# Editing a helical minibinder against orotate phosphoribosyltransferase

A phenylalanine on a helix of the target, orotate phosphoribosyltransferase from a Flavobacteriales bacterium, meets both helices of a 66-residue minibinder. Around it lies a largely hydrophobic site made of strands, helices and loops.

Target sequence: MSLIKSQTVTINKSNKEVFNFISDFNNFASLMPSQVDDIKITQDSCSFSIQGMPTIKLKIFERKPYSSVKMKNEDGKLPFNLLCSLKNINETQCIAQFHFDAELNSMMKMMLAKPLANFLNLLAGKLKEIK

Starting binder: MSERGRQRALLAFFMGLTTFAAAVLEKAEELMRDSFEDVMREVERIARRMLRFFEEEEREIEEEEQ

Backbone model:
Amino acid sequence: MSLIKSQTVTINKSNKEVFNFISDFNNFASLMPSQVDDIKITQDSCSFSIQGMPTIKLKIFERKPYSSVKMKNEDGKLPFNLLCSLKNINETQCIAQFHFDAELNSMMKMMLAKPLANFLNLLAGKLKEIK
Amino acid sequence: MSERGRQRALLAFFMGLTTFAAAVLEKAEELMRDSFEDVMREVERIARRMLRFFEEEEREIEEEEQ
């Protein structure tokens, strides 16, 4: 079950273009922010760390051209899955939505679901303002 | 903003999001059964850190494109 979903984001690229970008982590190599350390990239895997934060180690384990990519965070005390889903609008636009899923006991789900959703929505809103 | 700039912003969003999730899950495990207030305070701190990360990258993108 998904723990949280982002609000949807309209991207001014086709679902094929976005899918091709996110489904091959080699596309990230030249775009990495200066604040990110310990970058290791293959087509299917990406690891990195932002200063003072846990190391992220992602592995793509499912690709459904051109509608979704599933990945998991393999390295950490509480692993999670991330689904990036895409819906076509037309040849120049698609809708993206992100789903997080983690194995949490009932108490942690109760504590964390709303804060995680709130942050995801805040950050998605910031992304929409970039145009 | 250029196509490359938008790709950088999308990547920063993705990295902030995944790091936020990992950090919150890790911190919640550490604070398990302690205090709801303490967990929520740490969640807010982590959220602010990740928002700052995104905003700093956004600023760098804008500076490089001007």
């Amino acid at each position: 079950m998904s723990l949280i979903k982002s609000q949807t984001v309209t991207i001014n690229k086709s679902n094929k273009e976005v899918f091709n970008f996110i489904s091959d982590f080699n596309n990230f190599a030249s775009l990495m922010p200066s604040q990110v350390d310990d970058i290791k990239i293959t087509q299917d895997s990406c690891s990195f760390s932002i200063q003072g934060m846990p190391t992220i180690k992602l592995k793509i384990f499912e690709r459904k051209p051109y509608s979704s990519v599933k990945m998991k965070n393999e390295d950490g005390k509480l692993p999670f899955n991330l689904l990036c889903s895409l819906k076509n609008i037309n040849e120049t636009q698609c809708i993206a939505q992100f789903h997080f899923d983690a194995e949490l006991n009932s108490m942690m789900k109760m504590m964390l679901a709303k804060p995680l959703a709130n942050f995801l929505n805040l950050l998605a809103g910031k992304l929409k303002e970039i145009k | 903003m250029s196509e490359r700039g938008r790709q950088r912003a999308l990547l920063a969003f993705f990295m902030g999001l995944t790091t936020f999730a990992a950090a919150v899950l890790e911190k919640a495990e550490e604070l398990m059964r302690d205090s709801f207030e303490d967990v929520m305070r740490e969640v807010e701190r982590i959220a602010r850190r990740m928002l700052r990360f995104f905003e700093e990258e956004e600023r760098e993108i804008e500076e490089e494109e001007q």

That phenylalanine is target Phe119. Each variant below makes one edit to the reference, which is the best design so far and is initially the starting binder. All structures and outcomes here are computed predictions, not measurements, and real binding may differ.

## E60G

Binder Glu60, near the end of the second helix, hydrogen bonds to target Ser34. The binder bearing E60G is predicted to hold the target about as well as the reference, which stays unchanged. Glycine makes no lasting contact, so the hydrogen bond appears dispensable, as polar contacts that compete with water often are.

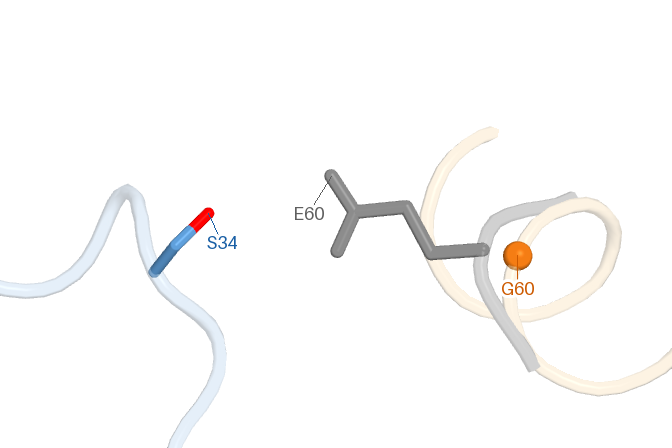
E60G beside target Ser34, with the old side chain in gray, the new residue in orange and the target in blue. Throughout, dashed lines are the polar contacts of just the one model drawn; only those that persist from model to model count as bonds in the text.

## D34M

Binder Asp34 sits in the loop between the helices and has no consistent partner on the target. Predicted binding strength for the D34M variant is higher than for the reference, and the edit is carried forward. The methionine only grazes target Met111, too little to explain the gain. Elsewhere, binder Leu17 and Phe20 reach target Leu123 while some other contacts lapse, so a shift in seating may contribute.

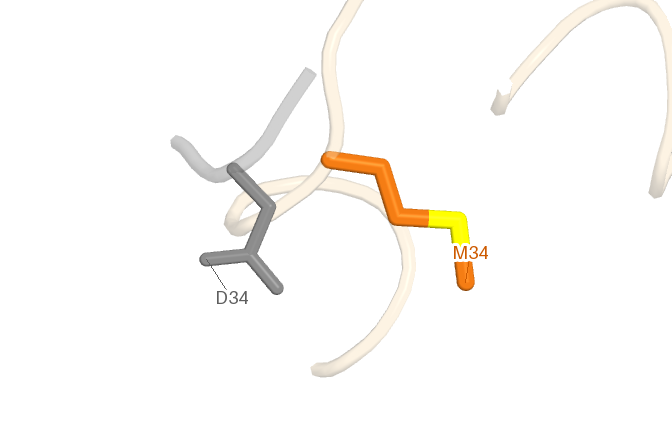
D34M, with the old binder laid onto the new pose and no target residue near enough to draw.

## F53I

Binder Phe53, on the second helix, lies against target Pro33, Gln35, Val36 and Ile50. F53I is expected to yield a looser binder than the reference and is set aside. Isoleucine keeps Gln35 and Ile50 but loses Pro33 and Val36. The broad ring probably covers this patch in a way that a smaller, branched side chain cannot.

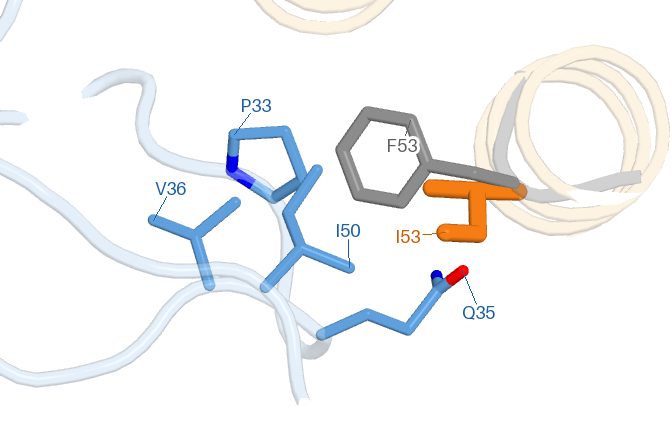
F53I with target Pro33, Gln35, Val36 and Ile50.

## L11H

Binder Leu11, on the first helix, nestles among target Phe28, Leu31 and Met32. Relative to the reference, L11H weakens the modelled association and is not kept. Histidine adds a hydrogen bond to the backbone of target Leu31 but lets go of Met32. The bond likely fails to repay the cost of placing a polar ring among oily side chains.

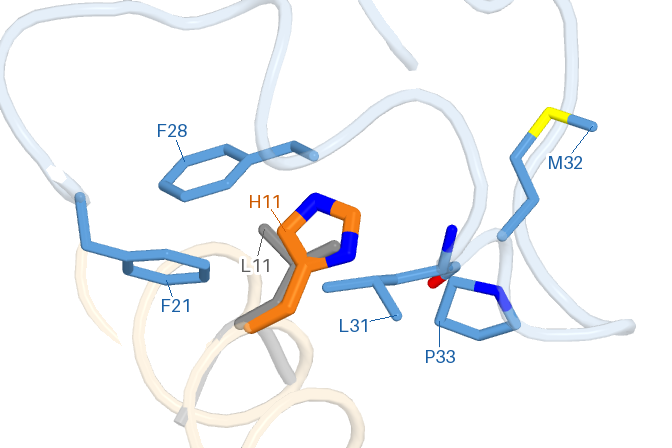
L11H with target Phe21, Phe28, Leu31, Met32 and Pro33.

## F36Y

Binder Phe36, early in the second helix, touches target Met111 and Pro115. With F36Y, the binder is predicted to stick about as well as the reference, so phenylalanine stays. Tyrosine reaches the same partners, which suggests that the ring does the work and the hydroxyl matters little.

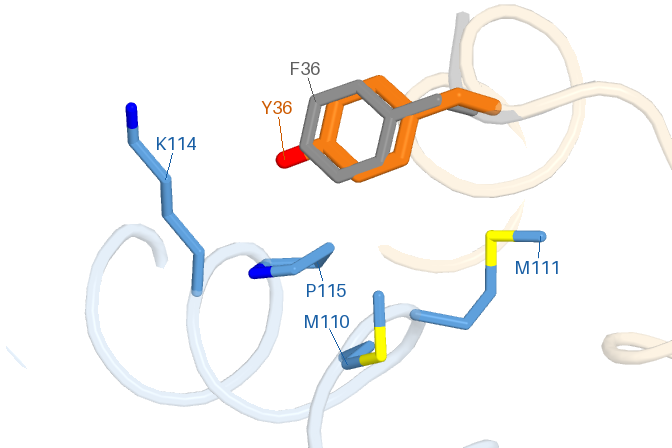
F36Y with target Met110, Met111, Lys114 and Pro115.

## R4Y

Binder Arg4, early in the first helix, hydrogen bonds to the backbone of target Ser30 and leans on target Leu31. Computed binding strength for R4Y is about level with the reference, which is retained. Tyrosine reproduces both interactions, so a long side chain ending in a hydrogen bond donor seems to serve with or without a charge.

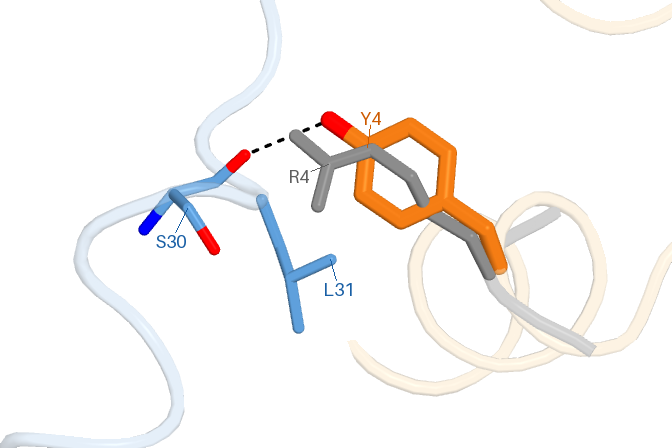
R4Y with target Ser30 and Leu31.

## T19Y

Binder Thr19, midway along the first helix, rests against target Ile50 and Met53. T19Y yields a far looser binder than the reference in the prediction and is dropped. Tyrosine spreads onto target Phe48, Ser49, Pro54 and Ile56 as well, and hydrogen bonds to the backbone at Phe48, Ile50 and Pro54. These added contacts do not explain the loss. Possibly the ring wedges into a space suited to a small residue and strains the surrounding fit.

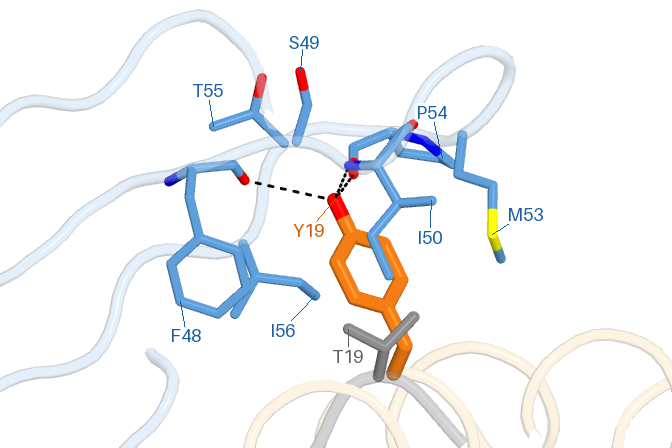
T19Y with target Phe48, Ser49, Ile50, Met53, Pro54 and Ile56.

## E57V

Binder Glu57, on the second helix, lies over target Pro33. Relative to the reference, E57V strengthens the predicted association, and it joins D34M in the new reference. Valine touches the same proline, whose nonpolar ring probably prefers a hydrocarbon neighbor to a carboxylate. Binder Glu3 also loses its closeness to the like-charged target Glu17, but that happens with L11H and T19Y too, so it is no guarantee of a gain.

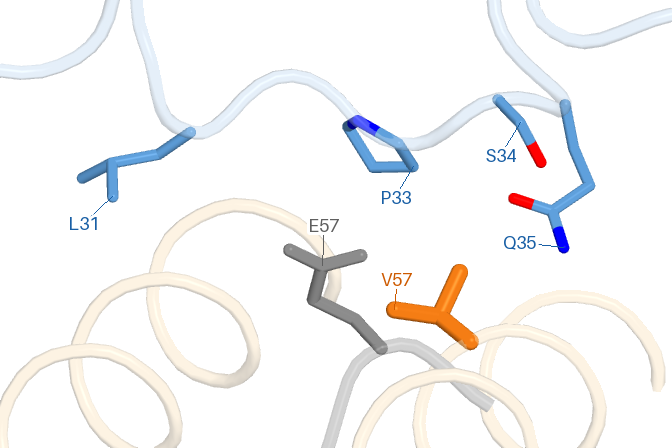
E57V with target Leu31, Pro33, Ser34 and Gln35.

## E60F

Binder Glu60 still hydrogen bonds to target Ser34 in this reference. The binder bearing E60F is expected to stick less well, and glutamate stays. Phenylalanine merely brushes target Ser34 and Gln35, while binder Phe53 loses target Pro33. Since glycine is tolerated here, the likelier cause is a bulky ring unsettling its neighbors, rather than the missing hydrogen bond.

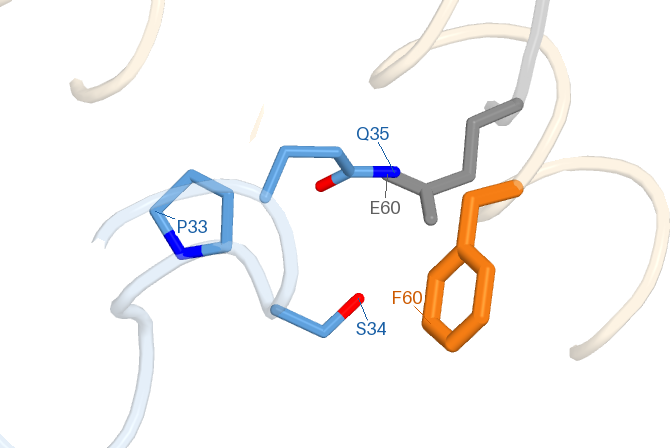
E60F with target Pro33, Ser34 and Gln35.

## L10A

Binder Leu10, on the first helix, sits against target Lys126 and Leu127. Modelled binding strength for L10A is lower than for the reference, so leucine is retained. Alanine scarcely reaches Leu127 and no longer meets Lys126, probably leaving a gap against this target helix.

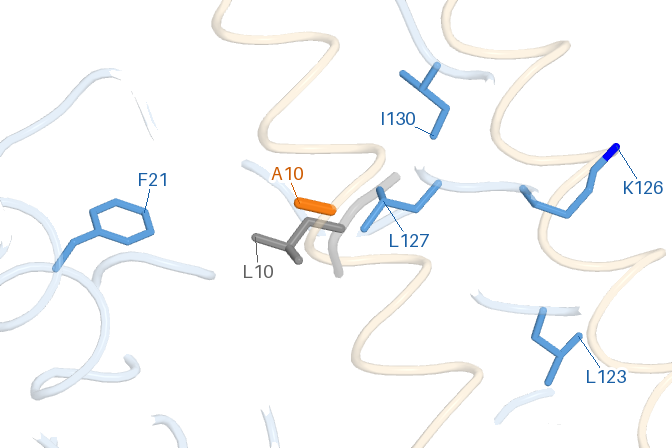
L10A with target Phe21, Leu123, Lys126, Leu127 and Ile130.

## L17M

Binder Leu17 points from the first helix toward target Leu82, Phe119 and Leu120. L17M is predicted to give a looser binder than the reference and is not adopted. Methionine keeps Leu120 but trades Leu82 and Phe119 for target Phe98 and Phe100. Both side chains are hydrophobic, so the difference may lie in shape, or in the cost of immobilizing the more flexible methionine.

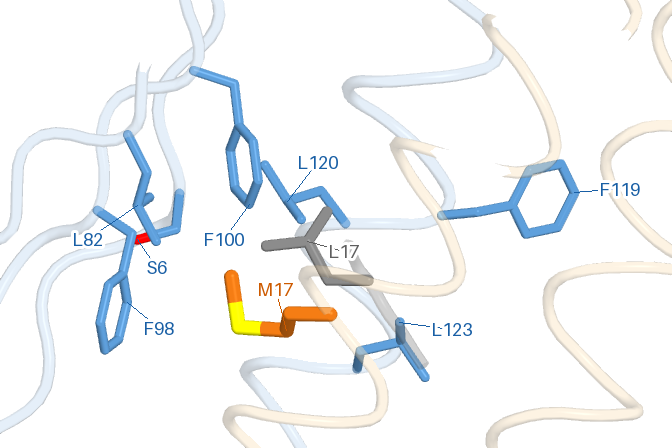
L17M with target Leu82, Phe98, Phe100, Phe119 and Leu120.

## M50F

Binder Met50, on the second helix, bridges target Ile50, Met53 and Phe119. M50F leaves the computed association essentially unaltered, and the reference stands. Phenylalanine spans the same residues, although binder Phe53 slips off target Pro33. This position seems to accept large nonpolar side chains of different shapes.

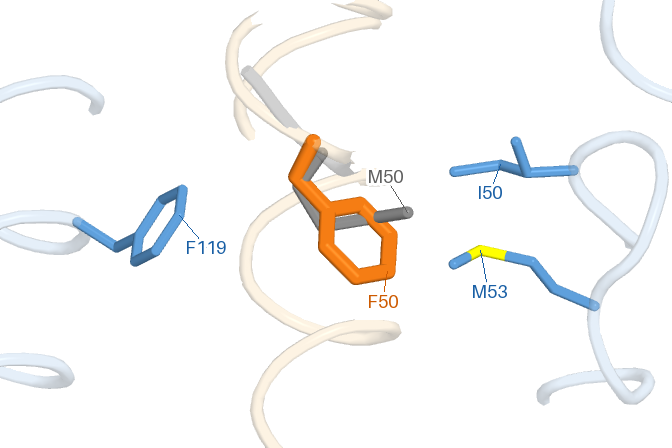
M50F with target Ile50, Met53 and Phe119.

## F36P

In the current reference, binder Phe36 contacts target Met111. The binder bearing F36P is predicted to grip the target less well, and the edit is discarded. Proline makes only glancing contact with Met111. Unlike tyrosine, it gives up the aromatic surface, and its constrained backbone may also reshape the start of the helix.

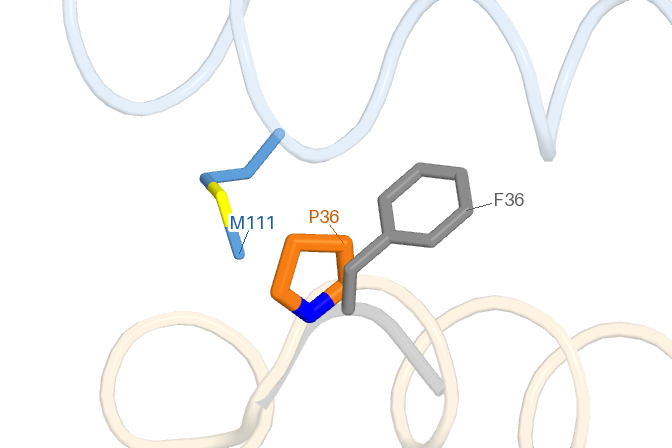
F36P beside target Met111, with the old binder laid onto the new pose.

## E58W

Binder Glu58, on the second helix, forms a salt bridge with target Lys126. Expected binding strength for E58W is below that of the reference, so glutamate remains. Tryptophan lies against target Lys126 and Ile130, and binder Glu55 takes up a salt bridge with the lysine. With the charge pair replaced, the contacts leave the loss largely unexplained, though a big ring may sit poorly at this polar edge.

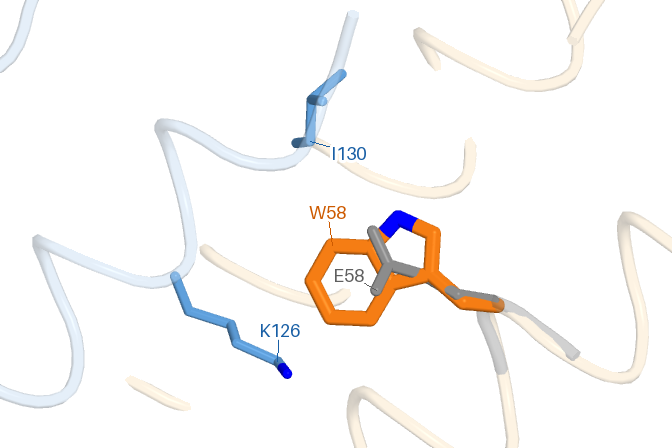
E58W beside target Lys126 and Ile130, with the old binder laid onto the new pose.

## V43L

Binder Val43, on the second helix, fits against target Leu112 and Pro115. V43L yields a looser binder than the reference in the model and is passed over. Leucine keeps Pro115 and swaps Leu112 for target Phe119, while binder Phe36 and Phe53 lose target Met111 and Pro33, respectively. The extra length may prop the helix away from the surface.

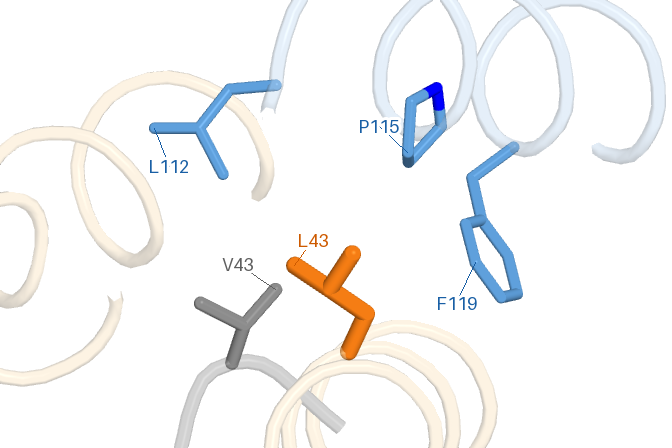
V43L with target Leu112, Pro115 and Phe119.

## V39A

Binder Val39, a turn earlier on that helix, touches target Met111. Relative to the reference, V39A strengthens the predicted association, and it is carried forward with D34M and E57V. Alanine still reaches Met111. Among other shifts, binder Phe20 gains target Leu112 and binder Ala22 gains target Ile56, so trimming this side chain may let the helices settle more comfortably.

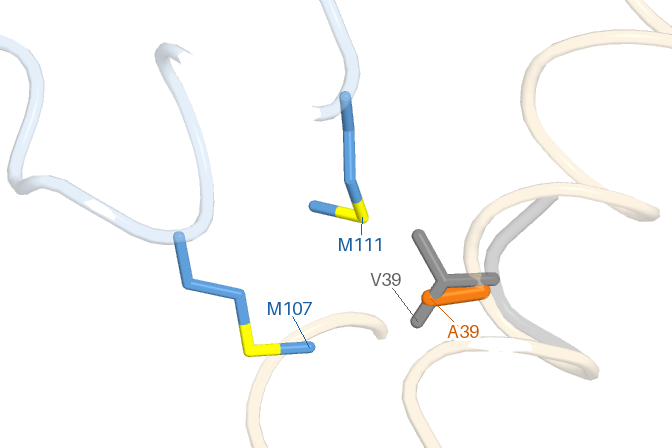
V39A with target Met107 and Met111.

## V43E

Binder Val43 now lies against target Met111 and Leu112. The binder bearing V43E is predicted to stick far worse than the reference, and valine stays. Glutamate leaves both partners and touches only target Pro115. Like leucine, it is probably too long for the space, and it also brings an unpaired charge to a nonpolar surface, which could account for the larger loss.

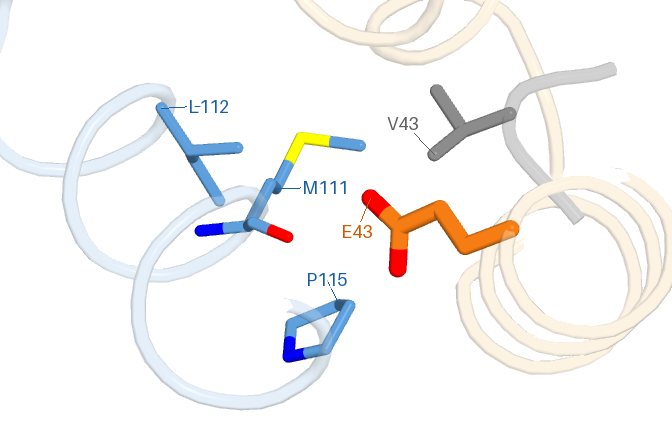
V43E with target Met111, Leu112 and Pro115.

## E26D

Binder Glu26, late in the first helix, rests against target Lys77. Computed binding strength for E26D is roughly level with the reference, which is kept. Aspartate holds that contact and adds a hydrogen bond to the lysine's backbone. Any benefit may be offset as binder Thr18 loses target Phe80 and binder Ala23 loses target Pro54.

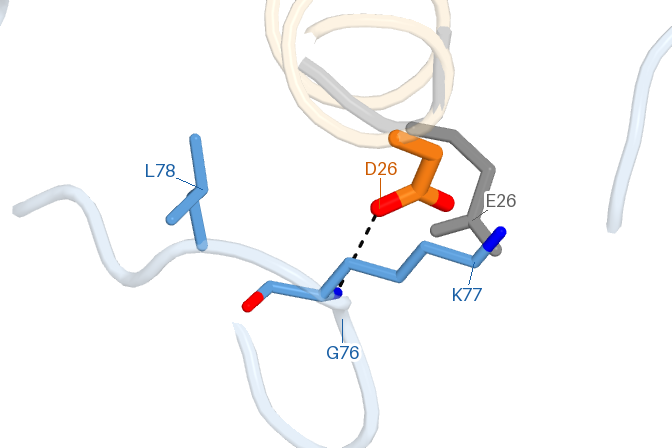
E26D with target Gly76, Lys77 and Leu78.

## D34M/V39A/E57V

The best design of the series carries D34M/V39A/E57V. It is predicted to bind far better than the starting binder, and its interface is modelled with confidence.

Final binder: MSERGRQRALLAFFMGLTTFAAAVLEKAEELMRMSFEDAMREVERIARRMLRFFEEVEREIEEEEQ

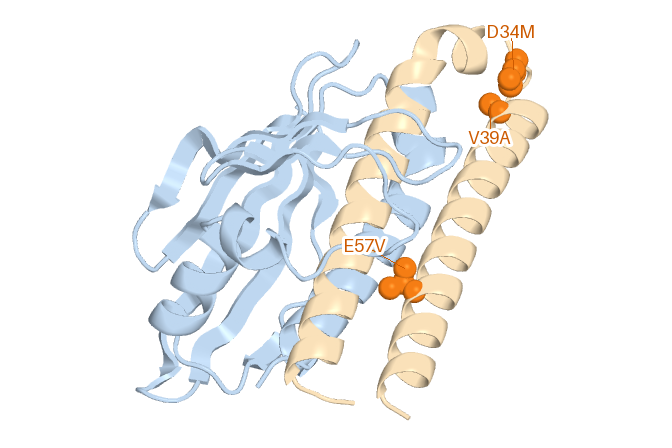
The whole final complex, with the target in pale blue, the binder in pale orange and the side chains changed by D34M/V39A/E57V as orange spheres.

## What the predictions favor

The predictions favor a closely fitted hydrophobic face. On the binder's first helix, Leu10, Leu11 and Leu17 fare better than their respective smaller, more polar and more flexible replacements. Binder Phe14, Met15 and Phe20 also lie across the nonpolar site, although no variant tests them.

On the binder's second helix, an aromatic ring is favored at position 53, over target Pro33 and Val36, and at position 36, beside target Met111. Binder position 50 takes methionine or phenylalanine against target Phe119. Compact side chains suit other binder positions: threonine at 19, alanine at 39, and valine at 43 and 57. In the binder loop, methionine is preferred to aspartate at 34, for reasons that remain unclear.

The polar edge is more forgiving, with binder positions 4, 26 and 60 each accepting an edit, but tryptophan at 58 and phenylalanine at 60 lower predicted binding, as does proline at 36. Above all, the predictions argue against a bulky ring at binder position 19, whatever contacts it adds, and against an acidic side chain at position 43.